# Mutating a nanobody against a NifU-like protein

The target was a NifU N-terminal domain-containing protein from Campylobacterota, part of the NIF system for iron-sulfur cluster assembly. The site combined largely hydrophobic strands with loops rich in glutamate.

Target sequence: MENTLNQEIIEHLMHPKNYGPLENPTGVGVGHSEESGEFVIFYLSCEAETLNGVGYATNGCHDTVVLGSMFTEMIKGETLSYAAAAAEKLREKVAQGPAKQQACAQMVLTAFEAAQINQRHRHEGSDEELHAIEIDMKCEVEG

Starting nanobody: QVQLVESGGGLVQPGRSLRLSCAASGYTFIIIYMAWYRQAPGKQRELVASIIGDSLTRYADSVKGRFTISRDNGKNTVYLQMNSLKPEDTAVYYCNVNPSPYWGQGTQVTVSS

In silico complex, binder last:
């Protein structure tokens, strides 16, 4: 994030969009850090390659809450192809910012990747509840 | 209306065991994260143990090797098996799910000689 006083960021912090589980997700993914104990859970619901629903939950910091809110709003109702492009744009946007924001974005995006893996596994007949990806990073906190 | 009901607390001597249960009801969503927290008088609430899905567990250093978290996938119930209890384990124990700002009354565990 380039400016801590950006009105868009403040709106997502005060009123996070898409926070919480979905009732009938088609994929559930977790990005987690063993070192910090932080995690993001990402819920998606796809029909014909369209993200009809998205949700997320986290025990992470405010930056993670904001990044989850922004990313899920960007991709809700869009195709998986659009979502992949949006993920790359988010990485580019945070790459010039603090390392903490980069780590928090990586948590969100990794959870999204894991959710897509779980969805693929379910289509292949798996009964797994979720897919989890461990992340070797620190969302540094003194929050 | 979602409910979390903690049970299984009590007064026990050091070195004994207790098993806590938390039943979650009123949920229409899949519960992914379940955890036990505890709070002693005058202290902040702290994570004791958590489980994500059916196998990704995490423990506070002070309870590793003595406490085991588990869940019953079919019943949205989480358990905390507490062995080798010490006086410093005395606290009110709470469960939490899918990180939530809502906390119940908890269950009191008192370890006293």
């Amino acid at each position: 994030m380039e400016n801590t006083l950006n009105q868009e960021i403040i709106e997502h912090l005060m009123h996070p969009k898409n926070y919480g589980p979905l009732e009938n997700p088609t994929g559930v993914g977790v990005g987690h850090s063993e070192e910090s104990g932080e995690f993001v859970i990402f819920y998606l619901s796809c029909e014909a390659e369209t993200l009809n629903g998205v949700g997320y939950a986290t025990n992470g910091c405010h930056d993670t809450v904001v990044l989850g809110s922004m990313f899920t709003e960007m991709i809700k109702g869009e195709t998986l192809s659009y979502a992949a492009a949006a993920a790359e744009k988010l990485r580019e946007k945070v790459a010039q910012g603090p390392a903490k924001q980069q780590a928090c974005a990586q948590m969100v995006l990794t959870a999204f990747e894991a959710a897509q893996i779980n969805q693929r596994h379910r289509h292949e007949g798996s009964d797994e509840e979720l897919h989890a990806i461990e992340i070797d990073m620190k969302c540094e906190v003194e929050g | 209306q979602v409910q979390l009901v903690e049970s299984g607390g009590g007064l026990v001597q050091p070195g004994r065991s207790l098993r806590l249960s938390c039943a979650a009801s009123g949920y229409t969503f899949i519960i992914i994260y379940m955890a036990w927290y505890r709070q002693a008088p005058g202290k902040q609430r702290e994570l004791v143990a958590s489980i994500i899905g059916d196998s990704l567990t995490r423990y506070a250093d002070s309870v590793k090797g003595r406490f085991t978290i588990s869940r019953d996938n079919g019943k949205n119930t989480v358990y905390l098996q507490m062995n080798s209890l010490k006086p410093e384990d005395t606290a009110v124990y709470y469960c939490n799910v899918n990180p939530s700002p809502y906390w119940g009354q908890g269950t009191q565990v008192t370890v006293s000689s």

Every structure and effect on binding here was a prediction model's presumably reasonable guess, and none was measured. Residues are numbered sequentially along each chain, without an antibody numbering scheme.

Initially, the binder's CDR1 placed Ile32 against target Val28, Ile41, Tyr43, Glu129 and Leu130, while binder Tyr33, Ile52 and Pro99 gathered around target Phe39. Each variant was built on and compared with the baseline, the best design up to that point.

## Isoleucine in place of Phe29, valine in place of Ile32, aspartate in place of Gly53

Predicted binding was far weaker, and the baseline stayed. The variant could not be placed reliably, leaving only the old contacts as clues. The CDR1 mutations shrank side chains that had rested on target Pro21 and the hydrophobic patch around Ile41, while the CDR2 aspartate brought negative charge near target Glu129. Any of these could have hurt.

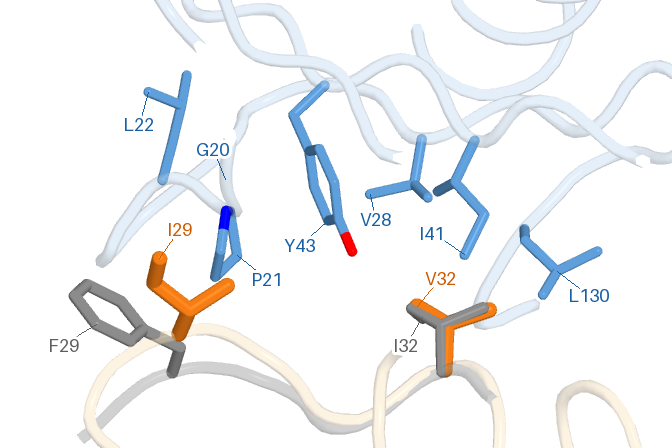
Binder Val32 and Ile29 (orange, old side chains gray) overlaid on the earlier pose, near target Pro21, Val28, Ile41 and Tyr43 (blue). Throughout, dashed lines are the polar contacts of just the one model drawn; a bond that most other predictions lack is treated as absent in the text.

## Arginine in place of Ile30

This single CDR1 mutation was predicted to boost binding greatly, and it entered the baseline. Isoleucine had simply leaned on target Glu129. Arginine kept that contact and added a salt bridge, probably the main benefit, since its long, positively charged side chain suits an acidic neighbor. Elsewhere, binder Arg58 formed a salt bridge with target Glu34, and binder Ile32 left target Val28.

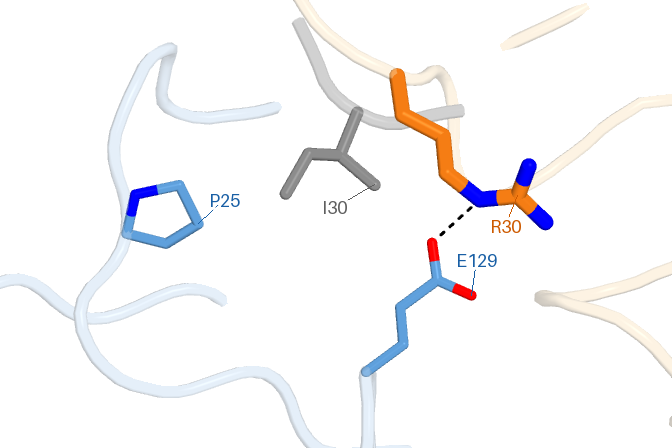
Arginine in place of binder Ile30, with target Pro25 and Glu129.

## Valine in place of Tyr33, tyrosine in place of Arg58, aspartate in place of Asn98

Together these made predicted binding stronger, and all were carried forward. In CDR1, Val33 reached target Ile41 as well as Phe39. In CDR2, Tyr58 gave up arginine's salt bridge and hydrogen bond to target Glu34, but lay along Glu34, Ser36 and Gly37, hydrogen bonding to the Ser36 backbone. In CDR3, position 98 moved from target Pro21 to Ile41.

The binder's framework residues Tyr37 and Arg45 also met target Gly143, and its Asp54 no longer sat near the like charge of target Glu129. No one mutation could be credited.

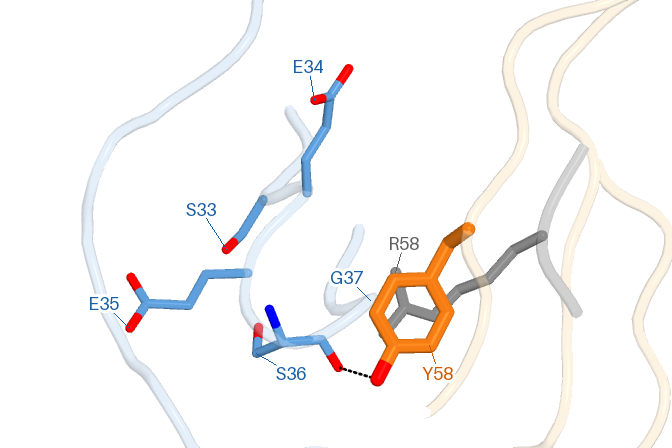
Tyrosine in place of binder Arg58, beside target Ser33 through Gly37.

## Histidine in place of Phe29, aspartate in place of Ile52, histidine in place of Tyr58

The combination was predicted to diminish binding sharply and was dropped. No dependable pose emerged. All three positions became more polar, and a charge at 52 may have been costly: isoleucine had covered target Val30 and His32, and burying a carboxylate against valine strips away its water without compensation.

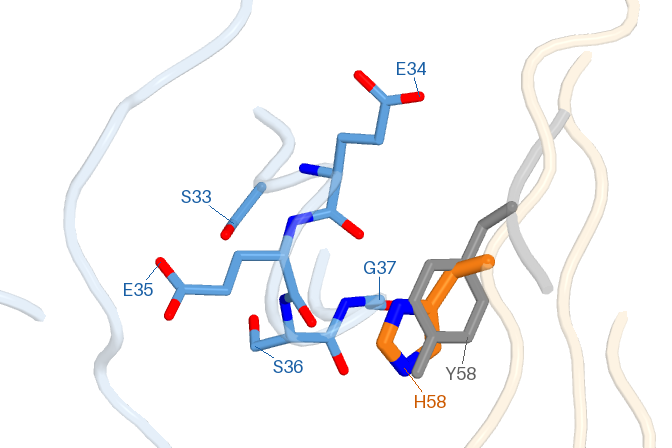
Histidine in place of binder Tyr58, with target Ser33 through Gly37.

## Isoleucine in place of Tyr27, tyrosine in place of Arg30, serine in place of Ile52

Much weaker predicted binding left the baseline as it was. The binder's placement was again uncertain. Its Tyr27 had lacked a consistent target contact, so likelier causes were removing the charge that paired with target Glu129 and the hydrophobic bulk that covered target Val30.

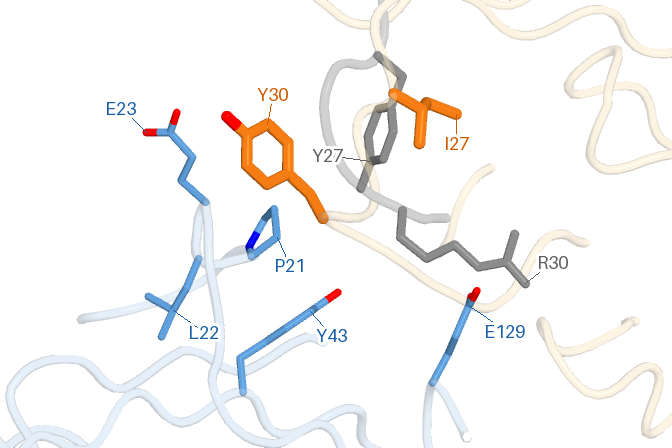
Binder mutations Tyr30 and Ile27 overlaid on the earlier pose, with target Pro21, Tyr43 and Glu129.

## Arginine in place of Gly53, lysine in place of Leu56

Predicted binding was essentially unchanged, and neither CDR2 mutation was kept. Arg53 formed a salt bridge with target Glu129, but Lys56 only grazed target His32, where leucine had rested, and binder Pro99 lost its backbone hydrogen bond to target Tyr19. Gains and losses may have cancelled, or Glu129 may have had little use for another partner.

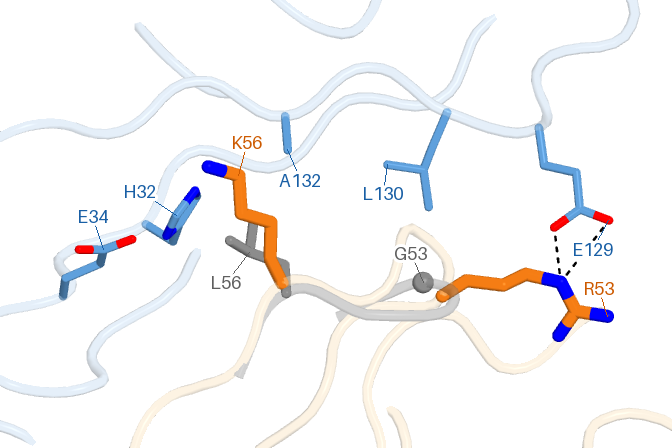
Binder mutations Lys56 and Arg53, with target His32, Glu34 and Glu129.

## Leucine in place of both Ile52 and Pro99

With this pair, predicted binding was weaker, so the baseline held. Leu52 kept target Val30 but traded His32 for Phe39. In CDR3, Leu99 added target Ala57 to proline's contacts but lost the hydrogen bond to target Tyr19. Framework contacts with target Gly37 and Gly143 also disappeared, suggesting that fitting the leucines disturbed the wider interface.

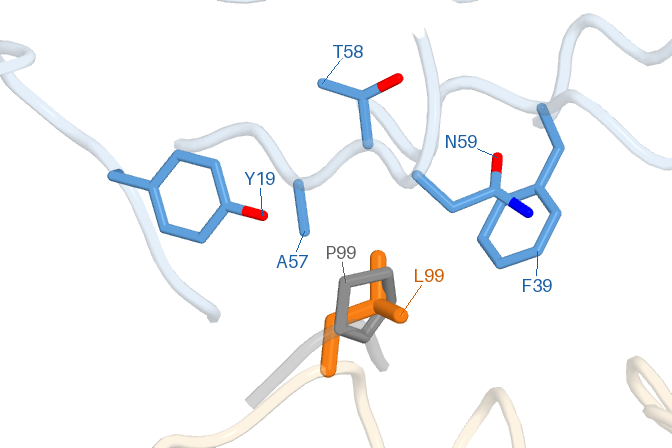
Leucine in place of binder Pro99, among target Tyr19, Phe39 and Ala57 through Asn59.

## Isoleucine in place of Leu56, glycine in place of Pro99

Stronger predicted binding made this variant the baseline. Ile56 only brushed target His32 and Ala132. Gly99 kept the backbone hydrogen bond to target Tyr19 while shedding proline's packing against target Phe39, Thr58 and Asn59. The contacts did not explain the gain, though glycine's flexibility might have let CDR3 settle more easily.

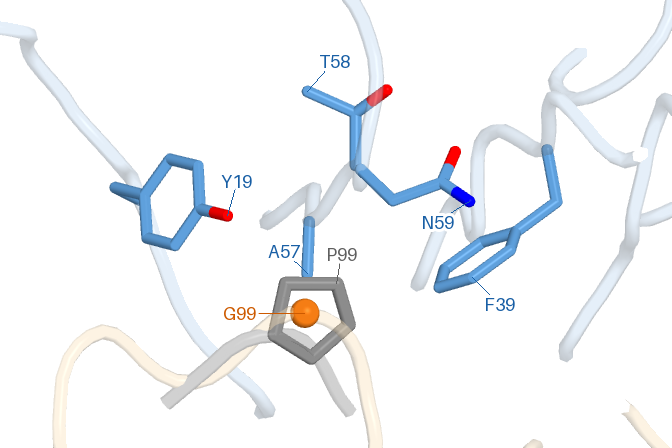
Glycine in place of binder Pro99, near target Tyr19, Phe39, Thr58 and Asn59.

## Lysine in place of Asp98

Reversing this CDR3 charge was predicted to diminish binding severely, and aspartate stayed. Lysine lay against target Phe39 and Asn59 instead of Ile41. Farther away, binder Phe29, Leu47 and Tyr58 lost touch with target Leu22, Gly37 and Glu34, respectively. Aspartate had made no salt bridge with the target, so lysine's length may have mattered as much as its charge.

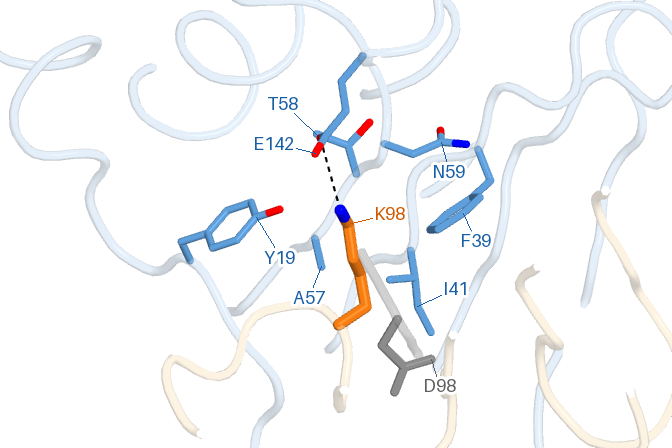
Lysine in place of binder Asp98, with target Phe39, Ile41 and Asn59.

## Alanine in place of Ile32, phenylalanine in place of Ile52

Predicted binding became far weaker, and both mutations were discarded. Ala32 lost target Val28 and scarcely reached Ile41, Tyr43 and Leu130, whereas Phe52 retained target Val30 and His32 and added Phe39. An underfilled hydrophobic patch at binder position 32 seemed the likelier cause, although crowding by the new ring could not be excluded.

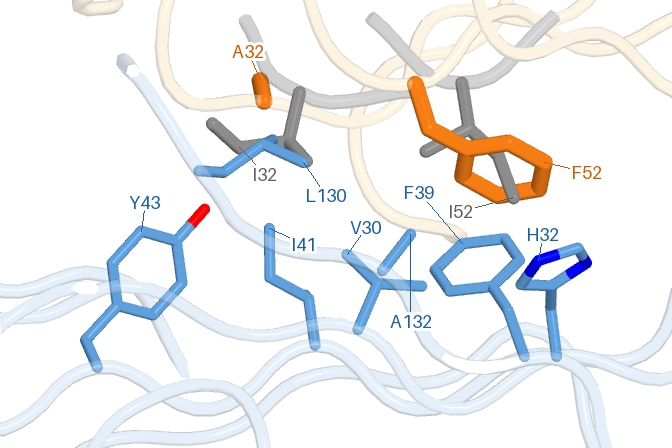
Binder mutations Phe52 and Ala32, facing target Val30, His32, Phe39, Ile41 and Tyr43.

## Phenylalanine in place of Tyr27, lysine in place of Tyr58

This pair was predicted to diminish binding greatly and was set aside. Binder position 27 lost only glancing contacts with target Pro21 and Tyr43. Lys58 still touched target Glu34, without a salt bridge, but left Ser36 and Gly37. A flat ring probably covered this loop better than a flexible chain, even one of complementary charge.

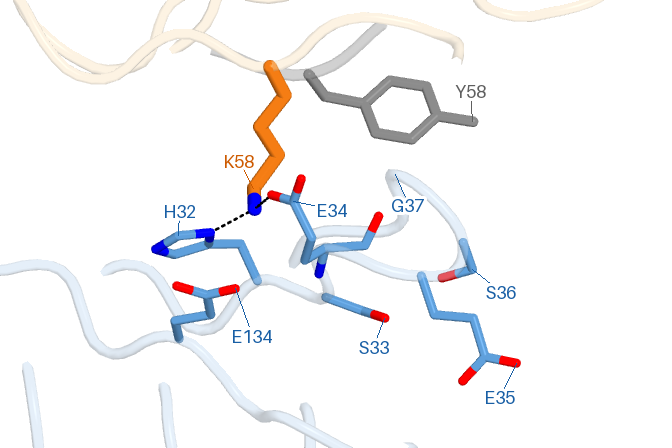
Lysine in place of binder Tyr58, beside target His32 through Gly37.

## Valine in place of Phe29

The mutation left predicted binding about level, and the baseline kept phenylalanine. Valine held on to target Pro21 and Glu23 but lost Leu22. That contact was apparently dispensable, with a smaller hydrophobic side chain sufficing at this CDR1 position.

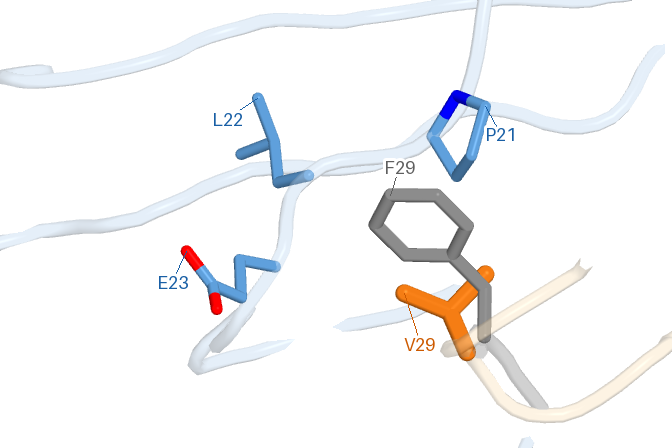
Valine in place of binder Phe29, with target Pro21, Leu22 and Glu23.

## Tryptophan in place of Tyr27, histidine in place of Tyr58, isoleucine in place of Asp98

Predicted binding was much weaker, and none of these was retained. Trp27 settled on target Pro21, His58 kept only target Gly37, and Ile98 met target Phe39 instead of Ile41. The whole binder shifted: its Ile31 gained contacts, while its Phe29 came away from target Pro21 through Glu23. The new contacts apparently could not make up for the old arrangement.

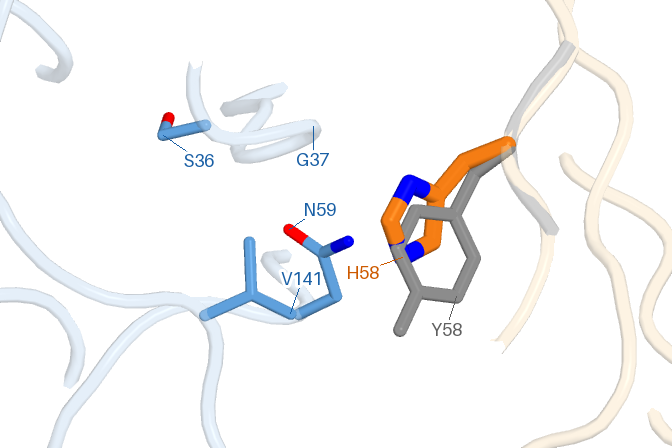
Histidine in place of binder Tyr58, with the old binder overlaid on the new pose, near target Ser36, Gly37, Asn59 and Val141.

## Tyrosine in place of Phe29, asparagine in place of Gly99

Little changed in predicted binding, so the baseline stood. Tyr29 made the same contacts as phenylalanine. Asn99 kept the backbone bond to target Tyr19, added hydrogen bonds to target Tyr19 and the Thr58 backbone, and nestled against Phe39, Thr58 and Asn59. Such bonds replace ones made with water, which may explain why they brought no net gain.

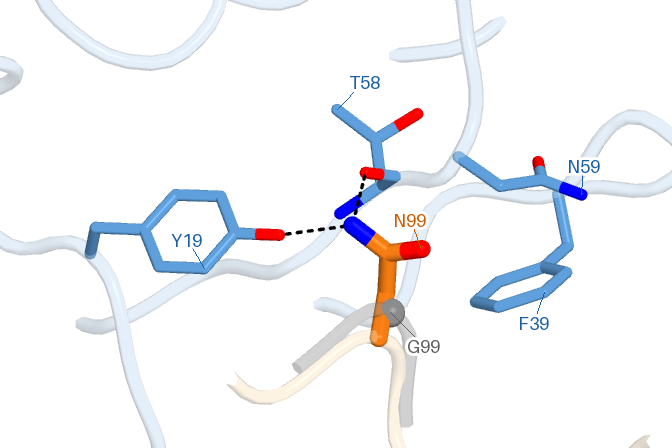
Asparagine in place of binder Gly99, with target Tyr19, Phe39, Thr58 and Asn59.

## Tryptophan in place of Tyr58

Predicted binding held steady, and tyrosine remained. Tryptophan covered the same target residues, Glu34, Ser36 and Gly37, and added a hydrogen bond to the Glu34 backbone. Either large aromatic side chain seemed able to serve this loop.

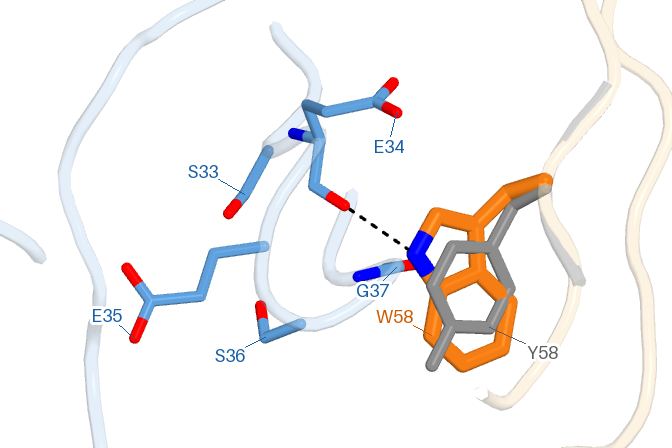
Tryptophan in place of binder Tyr58, alongside target Ser33 through Gly37.

## The final design

The best design was the variant that introduced Ile56 and Gly99, on top of Arg30, Val33, Tyr58 and Asp98. Its predicted binding was far stronger than the starting nanobody's, and its interface was modelled with confidence.

Final sequence: QVQLVESGGGLVQPGRSLRLSCAASGYTFRIIVMAWYRQAPGKQRELVASIIGDSITYYADSVKGRFTISRDNGKNTVYLQMNSLKPEDTAVYYCNVDGSPYWGQGTQVTVSS

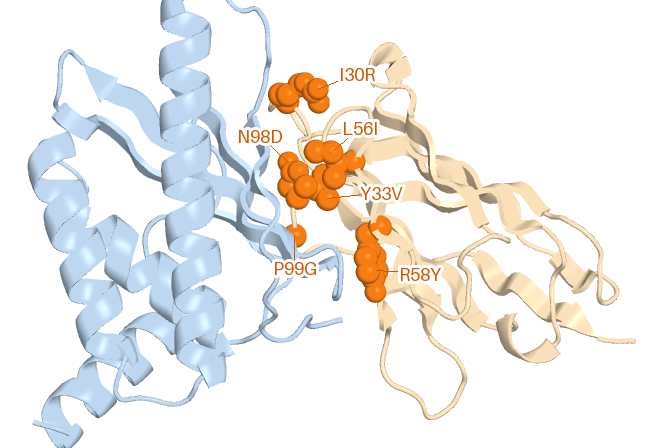
The final complex, with the target pale blue, the binder pale orange and the mutated side chains as orange spheres.

## What this target wants from a binder

The predictions favored hydrophobic side chains over the target's strands: binder Ile32 on target Val28, Ile41 and Tyr43, binder Val33 on target Phe39 and Ile41, and binder Ile52 on target Val30 and His32. These positions were only ever mutated alongside others, so their individual roles remained inferences.

Around that core, the predictions favored arginine at binder position 30 beside target Glu129, although the final model showed packing there without the earlier salt bridge. They also favored a large aromatic ring at binder position 58 along the target's Glu34 loop, aspartate over lysine at binder position 98, and a backbone at 99 able to hydrogen bond to target Tyr19, as with glycine or asparagine. Binder position 29 was more forgiving, accepting phenylalanine, valine or tyrosine.

The predictions disfavored variants that shrank binder Ile32, made position 52 polar, put lysine or histidine at 58, or moved position 98 off target Ile41. An added salt bridge or hydrogen bond did not guarantee stronger predicted binding, so each is best weighed against what changes across the rest of the interface.